A tyrosine on one of the target's helices sits in the middle of the starting antibody's light-chain footprint, its ring offering a surface for packing and its hydroxyl a partner for hydrogen bonds. The target is a DUF4878 domain-containing protein from a Leptospiraceae bacterium, and the binder is an antibody Fv. Every structure and outcome here is computed, with each sequence change judged by a prediction of the interface and none by experiment.

Target: MNRYLVIALFTLTLLPSCGASPVDTGKALAKAACESNADDYLKHFDLDRFAERYLEKGYGATFQNLSDTKRNDAIHKFASELEAAIRKSAVPEDGTPADCDAKIELVREGDKEARITYETPLAKPMTMILEKIDGQWKIVGYEKSR

Starting antibody: VH: EVQLQESGPSLVKPSQTLSLTCSVTGDSIDDNDLSWIRKFPGNKLEYMGYIFISGMTQYHPSLKSRISITRDTSKNQYYLQLNSVTTEDTATYYCARIFDGYWGQGTSVTVSS VL: DIVLTQSPATLSVTPGDSVSLSCRASQSVGIFLHWYQQKSHESPRLLIKYASALDSGIPSRFSGSGSGTDFTLSINSVETEDFGMYFCQQRSFSTATFGGGTKLEIK

Computed backbone of the complex, before any changes:
Amino acid sequence: MNRYLVIALFTLTLLPSCGASPVDTGKALAKAACESNADDYLKHFDLDRFAERYLEKGYGATFQNLSDTKRNDAIHKFASELEAAIRKSAVPEDGTPADCDAKIELVREGDKEARITYETPLAKPMTMILEKIDGQWKIVGYEKSR
Amino acid sequence: EVQLQESGPSLVKPSQTLSLTCSVTGDSIDDNDLSWIRKFPGNKLEYMGYIFISGMTQYHPSLKSRISITRDTSKNQYYLQLNSVTTEDTATYYCARIFDGYWGQGTSVTVSS
Amino acid sequence: DIVLTQSPATLSVTPGDSVSLSCRASQSVGIFLHWYQQKSHESPRLLIKYASALDSGIPSRFSGSGSGTDFTLSINSVETEDFGMYFCQQRSFSTATFGGGTKLEIK
Repeated sequence: MNRYLVIALFTLTLLPSCGASPVDTGKALAKAACESNADDYLKHFDLDRFAERYLEKGYGATFQNLSDTKRNDAIHKFASELEAAIRKSAVPEDGTPADCDAKIELVREGDKEARITYETPLAKPMTMILEKIDGQWKIVGYEKSR
Repeated sequence: EVQLQESGPSLVKPSQTLSLTCSVTGDSIDDNDLSWIRKFPGNKLEYMGYIFISGMTQYHPSLKSRISITRDTSKNQYYLQLNSVTTEDTATYYCARIFDGYWGQGTSVTVSS
Repeated sequence: DIVLTQSPATLSVTPGDSVSLSCRASQSVGIFLHWYQQKSHESPRLLIKYASALDSGIPSRFSGSGSGTDFTLSINSVETEDFGMYFCQQRSFSTATFGGGTKLEIK
């Protein structure tokens, strides 16, 4: 097999990796919002991890004392409702035009956790919390600013 | 200390628009979500709607055609508008951060001719 | 829509009695049921979150139990400041539904 054919086949089957950096995840999120593509928008979240972080914060230390079944059921139920809310936030049902002018900036990046700002002309910047999950940066929360 | 305080008219005529303000001190509103809840005579509580940290809203389906929740982050205030009110909208209105358990004191609104 | 049914509507007791208030959901809400107290001329006060976790500063005589559709708020040895309205609320993320309330009054 020609080495150029192998390389060309590889490059033709490889799409740009979304989530290679925290900022790349933010840019892919902004592209999905601009295209009014809620499914692509949502894939940049780890909703179960997002839900788990909220429940740990809200329920407190006793959340970890729940049986695995109850804990997982709570995570999945919260994540399902969170998905519906995030979908409405990204692509309003009333036909509001998509915002294509998002600005993404890195706040900080560690080995497994990062923060970015996500800003549009119509809203103040929002800080998003990301974790590296299965080699990809996924949104797992919003940060309360100072 | 975070404090929420509702303000607005105590009397509104039928068919008019009810407009209320929730003023927040001790925290920035651009980092928080907010809900509007009302309590009818007879002690029934009704969730009215929610504004997310992003500024996007969700409303109770029975109110969706006549409710609007907005904010002005420069004034650290949230707003409720309820159009085409009737006497059945007579209630005490609360703004609340339900995840944190902070509630305003409530403001009593009577809808009457 | 989830409907929360509280019973009894009114509960008349003497200080020192132990009581249980019931909340039933029309479909499963998992652990996402919360209890509020509201005294006359006051804002609602969160007592119990996520079915069984006491909110900060709530006396230990209050406890919550249940999951799914059937929930109970228990007050062990009612004190005079406990009289008032009690509401259950279902809420996981953004939207909420309240029960009709139970009035706890002095006998």

Numbering runs sequentially along each chain. Antibody residues are marked heavy-chain or light-chain, and unmarked residues belong to the target. Each trial modifies the incumbent, the best design so far.

The first trial is heavy-chain D31E+I53E, and predicted affinity decreases sharply. Originally, the CDR-H1 aspartate rests against K144 and hydrogen-bonds to the S145 backbone, while the CDR-H2 isoleucine lies on Y142. The variant cannot be placed reliably, so its contacts are unknown. Putting a charge against an aromatic ring is a plausible cost.

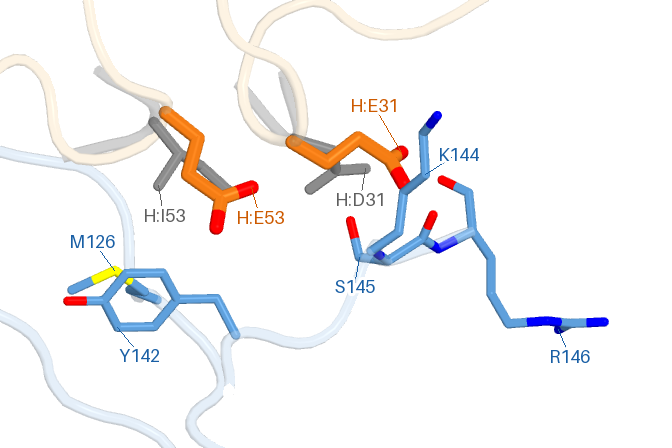
Heavy-chain D31E+I53E, laid onto the earlier pose near Y142, K144 and S145, with old side chains in gray, new ones in orange and target residues in blue. Throughout, dashed lines are the polar contacts of just the one model drawn; a bond that most other predictions lack is treated as absent in the text.

With heavy-chain S28E + light-chain Y50L, computed binding goes up substantially. The CDR-H1 serine had no stable partner, whereas the glutamate forms a salt bridge with K144. In CDR-L2, the tyrosine spanned L55, G58 and Y59, and the smaller leucine keeps only Y59. The antibody also shifts: heavy-chain D27 and D30 give up their salt bridges, heavy-chain D31 pairs with K57, and heavy-chain S54 meets Y142. Less bulk may allow a better seating, though either substitution could be responsible. This becomes the incumbent.

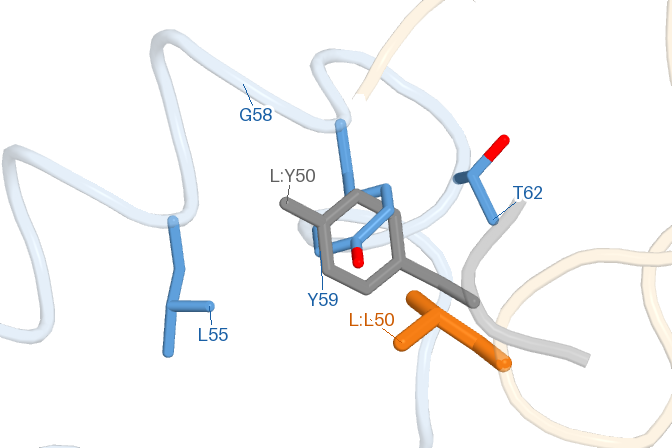
Light-chain Y50L beside L55, G58, Y59 and T62.

Light-chain A53N+R91E ranks lower. The asparagine settles against T62, and the glutamate hydrogen-bonds to Y59, residues their predecessors only grazed. However, light-chain S92 and S94 in CDR-L3 lose their hydrogen bonds to E81, which may outweigh the gains.

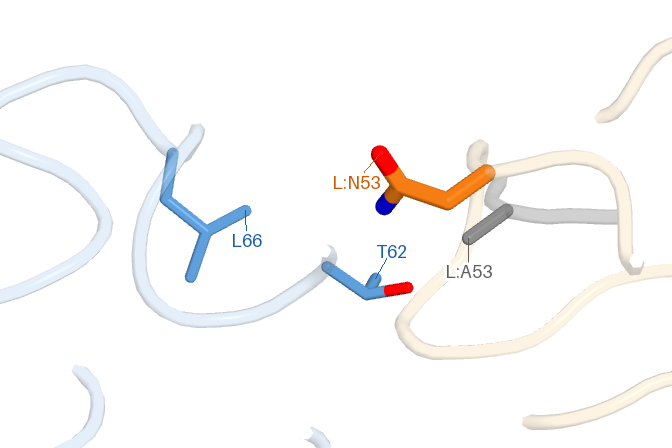
Light-chain A53N near T62 and L66.

Heavy-chain E28D+M56G leaves predicted affinity essentially unchanged, and the incumbent stays. The shorter aspartate still forms the K144 salt bridge, while glycine gives up the methionine's contact with Y142. Either acid seems to serve, and that methionine contact looks dispensable.

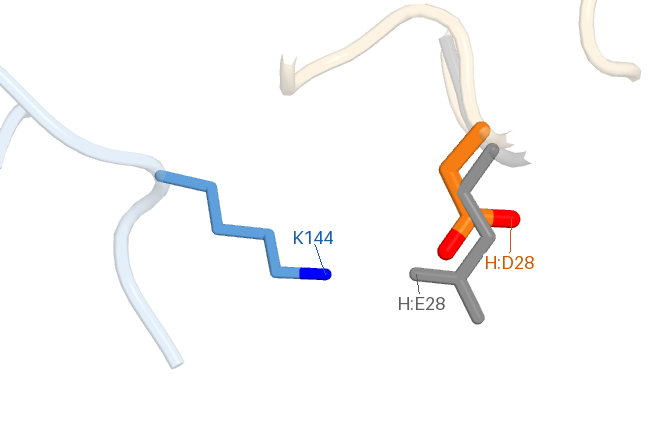
Heavy-chain E28D next to K144.

The modelled interface deteriorates badly with heavy-chain D33Y + light-chain F32W. The CDR-H1 aspartate lay against Y54 and hydrogen-bonded to it, but the tyrosine hardly reaches it. In CDR-L1, the phenylalanine fitted among L55, A74, K77 and F78; tryptophan picks up Y59 but loses K77 and F78. Both sites may be poorly shaped for a larger side chain.

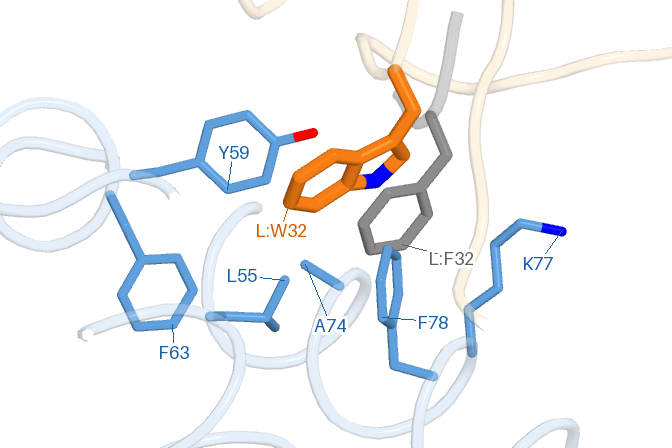
Light-chain F32W among L55, Y59, A74, K77 and F78.

Heavy-chain D31S+I98G is favored by the calculation. Serine surrenders the aspartate's salt bridge and backbone hydrogen bond to K57, and CDR-H3 position 98 has no lasting target contact as either isoleucine or glycine. Next door, heavy-chain F99 gains contact with F78, while heavy-chain M56 moves from Y142 to A85. The benefit is probably indirect, perhaps because glycine lets the loop settle differently. Both substitutions join the incumbent.

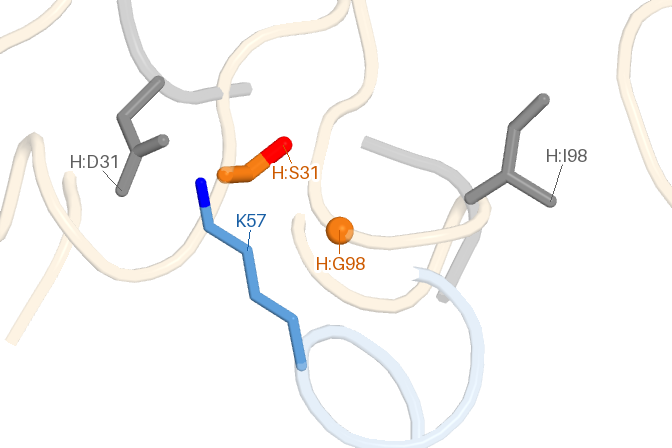
Heavy-chain D31S+I98G with K57, the old binder laid onto the new pose.

For light-chain F32L+T95N, computed binding goes down. Leucine holds on to A74 and K77 but loses L55 and F78, and neighboring light-chain I31 slips off A74. The asparagine adds a backbone hydrogen bond to E81, which threonine only brushed, but this apparently cannot make up for the missing ring.

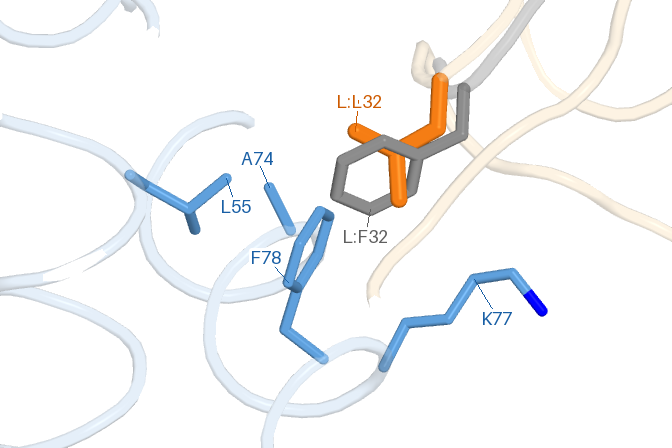
Light-chain F32L facing L55, A74, K77 and F78.

Light-chain I31V+L50Y ranks far lower. Valine, one carbon shorter, loses the isoleucine's hold on L66 and A74. The restored tyrosine touches G58 as well as Y59, yet heavy-chain F99 and light-chain F32 both come away from F78. The pair seems to loosen the hydrophobic center of the interface.

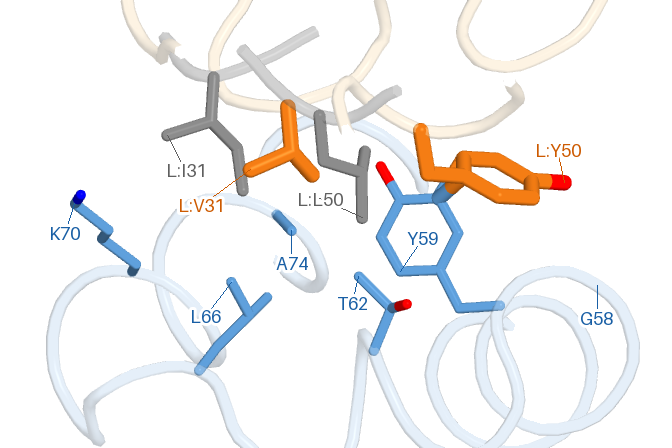
Light-chain I31V+L50Y with G58, Y59, L66 and A74.

Heavy-chain I29F+N32Q makes little difference to the calculation and is not kept. The phenylalanine just skims K144, where isoleucine had no regular contact. Glutamine reaches Y54 and K57, extending the asparagine's faint touch on K57. Meanwhile, heavy-chain D33 and Y50 lose their hydrogen bonds to Y54, and heavy-chain F99 leaves F78, so gains and losses may cancel.

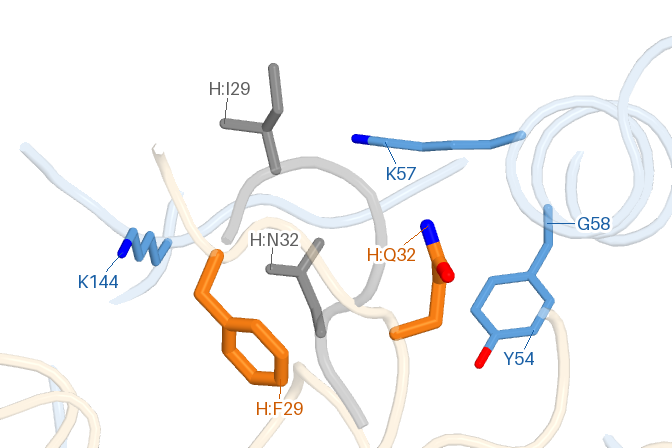
Heavy-chain I29F+N32Q near Y54, K57 and K144.

Predicted affinity decreases with light-chain G30S+F32V. Serine meets D73, whereas glycine only grazed K77. Valine retains F78 but loses L55, A74 and K77, and heavy-chain F52 parts from F50 and Y142. Like tryptophan and leucine, valine fails to reproduce the phenylalanine's fit.

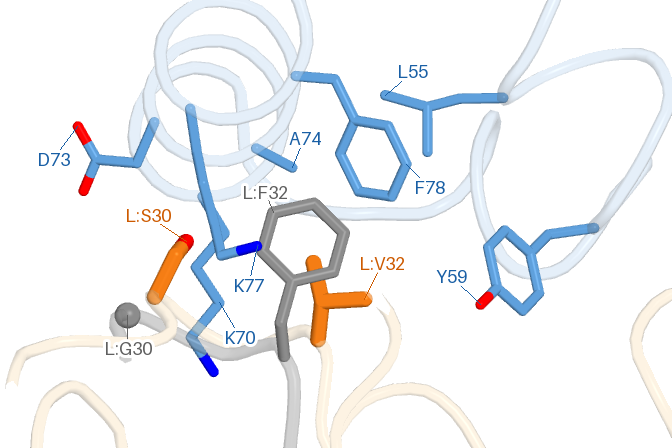
Light-chain G30S+F32V with L55, D73, A74, K77 and F78.

Heavy-chain S54Q + light-chain S94D is disfavored by the calculation. Glutamine keeps the serine's contacts with M126 and Y142 and adds E143, including a hydrogen bond to its backbone. The aspartate, however, puts a negative charge close to E81, where serine was neutral and made only slight contact. Repulsion is a likely explanation.

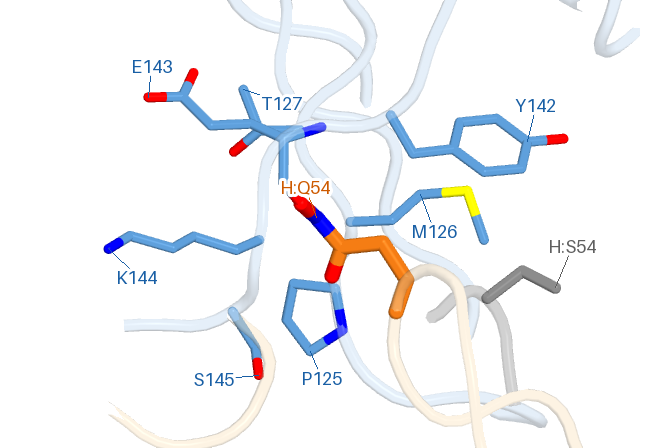
Heavy-chain S54Q beside M126, Y142 and E143.

With light-chain L50Y+F93L, the modelled interface deteriorates. The tyrosine adds L55 and G58 to the leucine's Y59 contact, but heavy-chain F99 loses Y59 and F78, suggesting crowding. In CDR-L3, leucine keeps F78, E81 and L82 but falls short of Y54 and A85, which the phenylalanine reached. Either change could contribute.

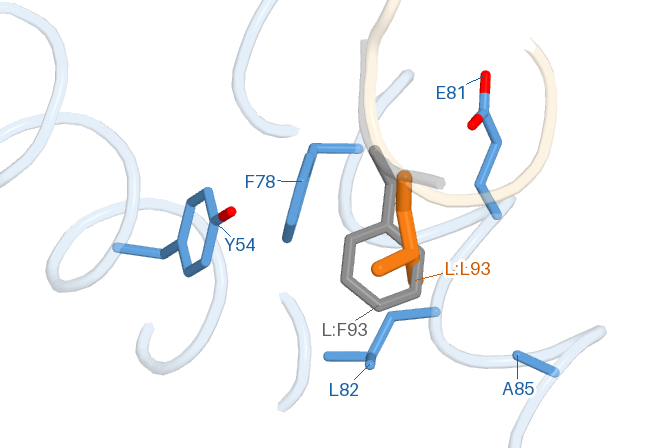
Light-chain F93L among Y54, F78, E81, L82 and A85.

Computed binding goes down for heavy-chain I29A + light-chain R91Q. Neither original residue has a consistent target contact; alanine makes none either, and glutamine merely brushes Y59. Direct contacts do not explain the result, but heavy-chain F99 and light-chain F32 both lose F78, hinting that the replaced side chains help support the loops.

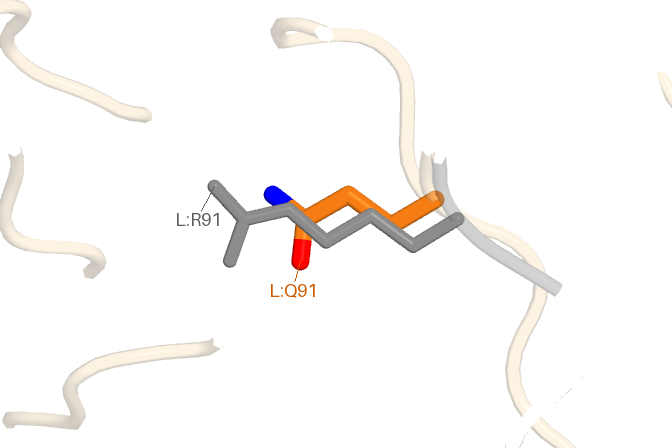
Light-chain R91Q, with no target residue close enough to be drawn.

Light-chain L50V+S92N is strongly disfavored by the calculation. Valine keeps the leucine's Y59 contact and adds T62, which light-chain K49 loses. Asparagine lies against E81 without the serine's hydrogen bond, and heavy-chain F99 again leaves F78. The lost hydrogen bond and rearranged packing may both matter.

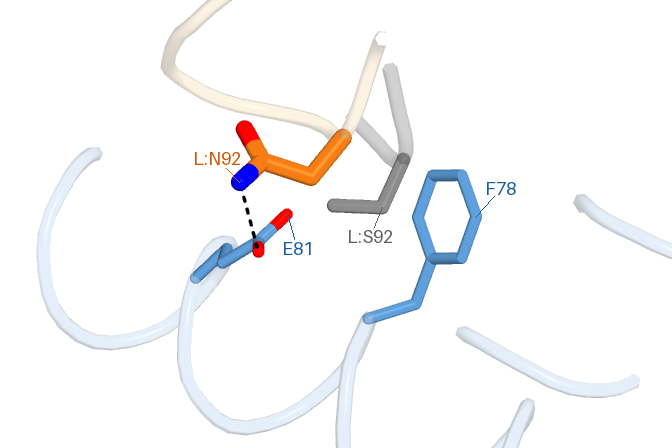
Light-chain S92N near F78 and E81.

The best design overall carries heavy-chain S28E+D31S+I98G and light-chain Y50L. It ranks far higher than the start, and its interface is predicted with confidence.

Final antibody: VH: EVQLQESGPSLVKPSQTLSLTCSVTGDEIDSNDLSWIRKFPGNKLEYMGYIFISGMTQYHPSLKSRISITRDTSKNQYYLQLNSVTTEDTATYYCARGFDGYWGQGTSVTVSS VL: DIVLTQSPATLSVTPGDSVSLSCRASQSVGIFLHWYQQKSHESPRLLIKLASALDSGIPSRFSGSGSGTDFTLSINSVETEDFGMYFCQQRSFSTATFGGGTKLEIK

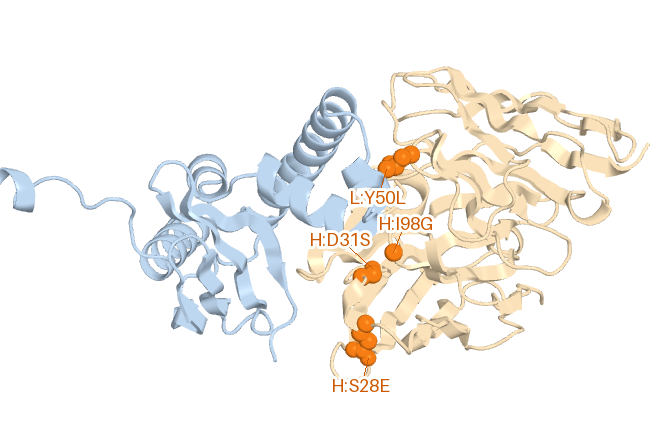
The whole final complex, with the target in pale blue, the binder in pale orange and side chains that differ from the start as orange spheres.

Since substitutions came in pairs, preferences at single positions remain inferences. The predictions favor an aromatic core around F78, formed by phenylalanines at light-chain 32 and 93 and heavy-chain 99. Around it, they favor isoleucine at light-chain 31 against L66 and A74, and leucine at light-chain 50 against Y59. Heavy-chain F52 and I53 cover the strand residue Y142 with nonpolar side chains.

The favored polar contacts are hydrogen bonds from heavy-chain D33 and Y50 to Y54, and from light-chain S92 to E81. Small residues at heavy-chain 31 and 98 do well together. Salt bridges at the rim look less essential, as the final interface features none with K57 or K144.

The predictions argue against resizing the light-chain phenylalanines, restoring tyrosine at light-chain 50, placing an acid beside E81, or replacing light-chain R91 merely because it makes little contact. Extra contacts at the edge generally fail to raise predicted affinity when the core packing or its hydrogen bonds give way.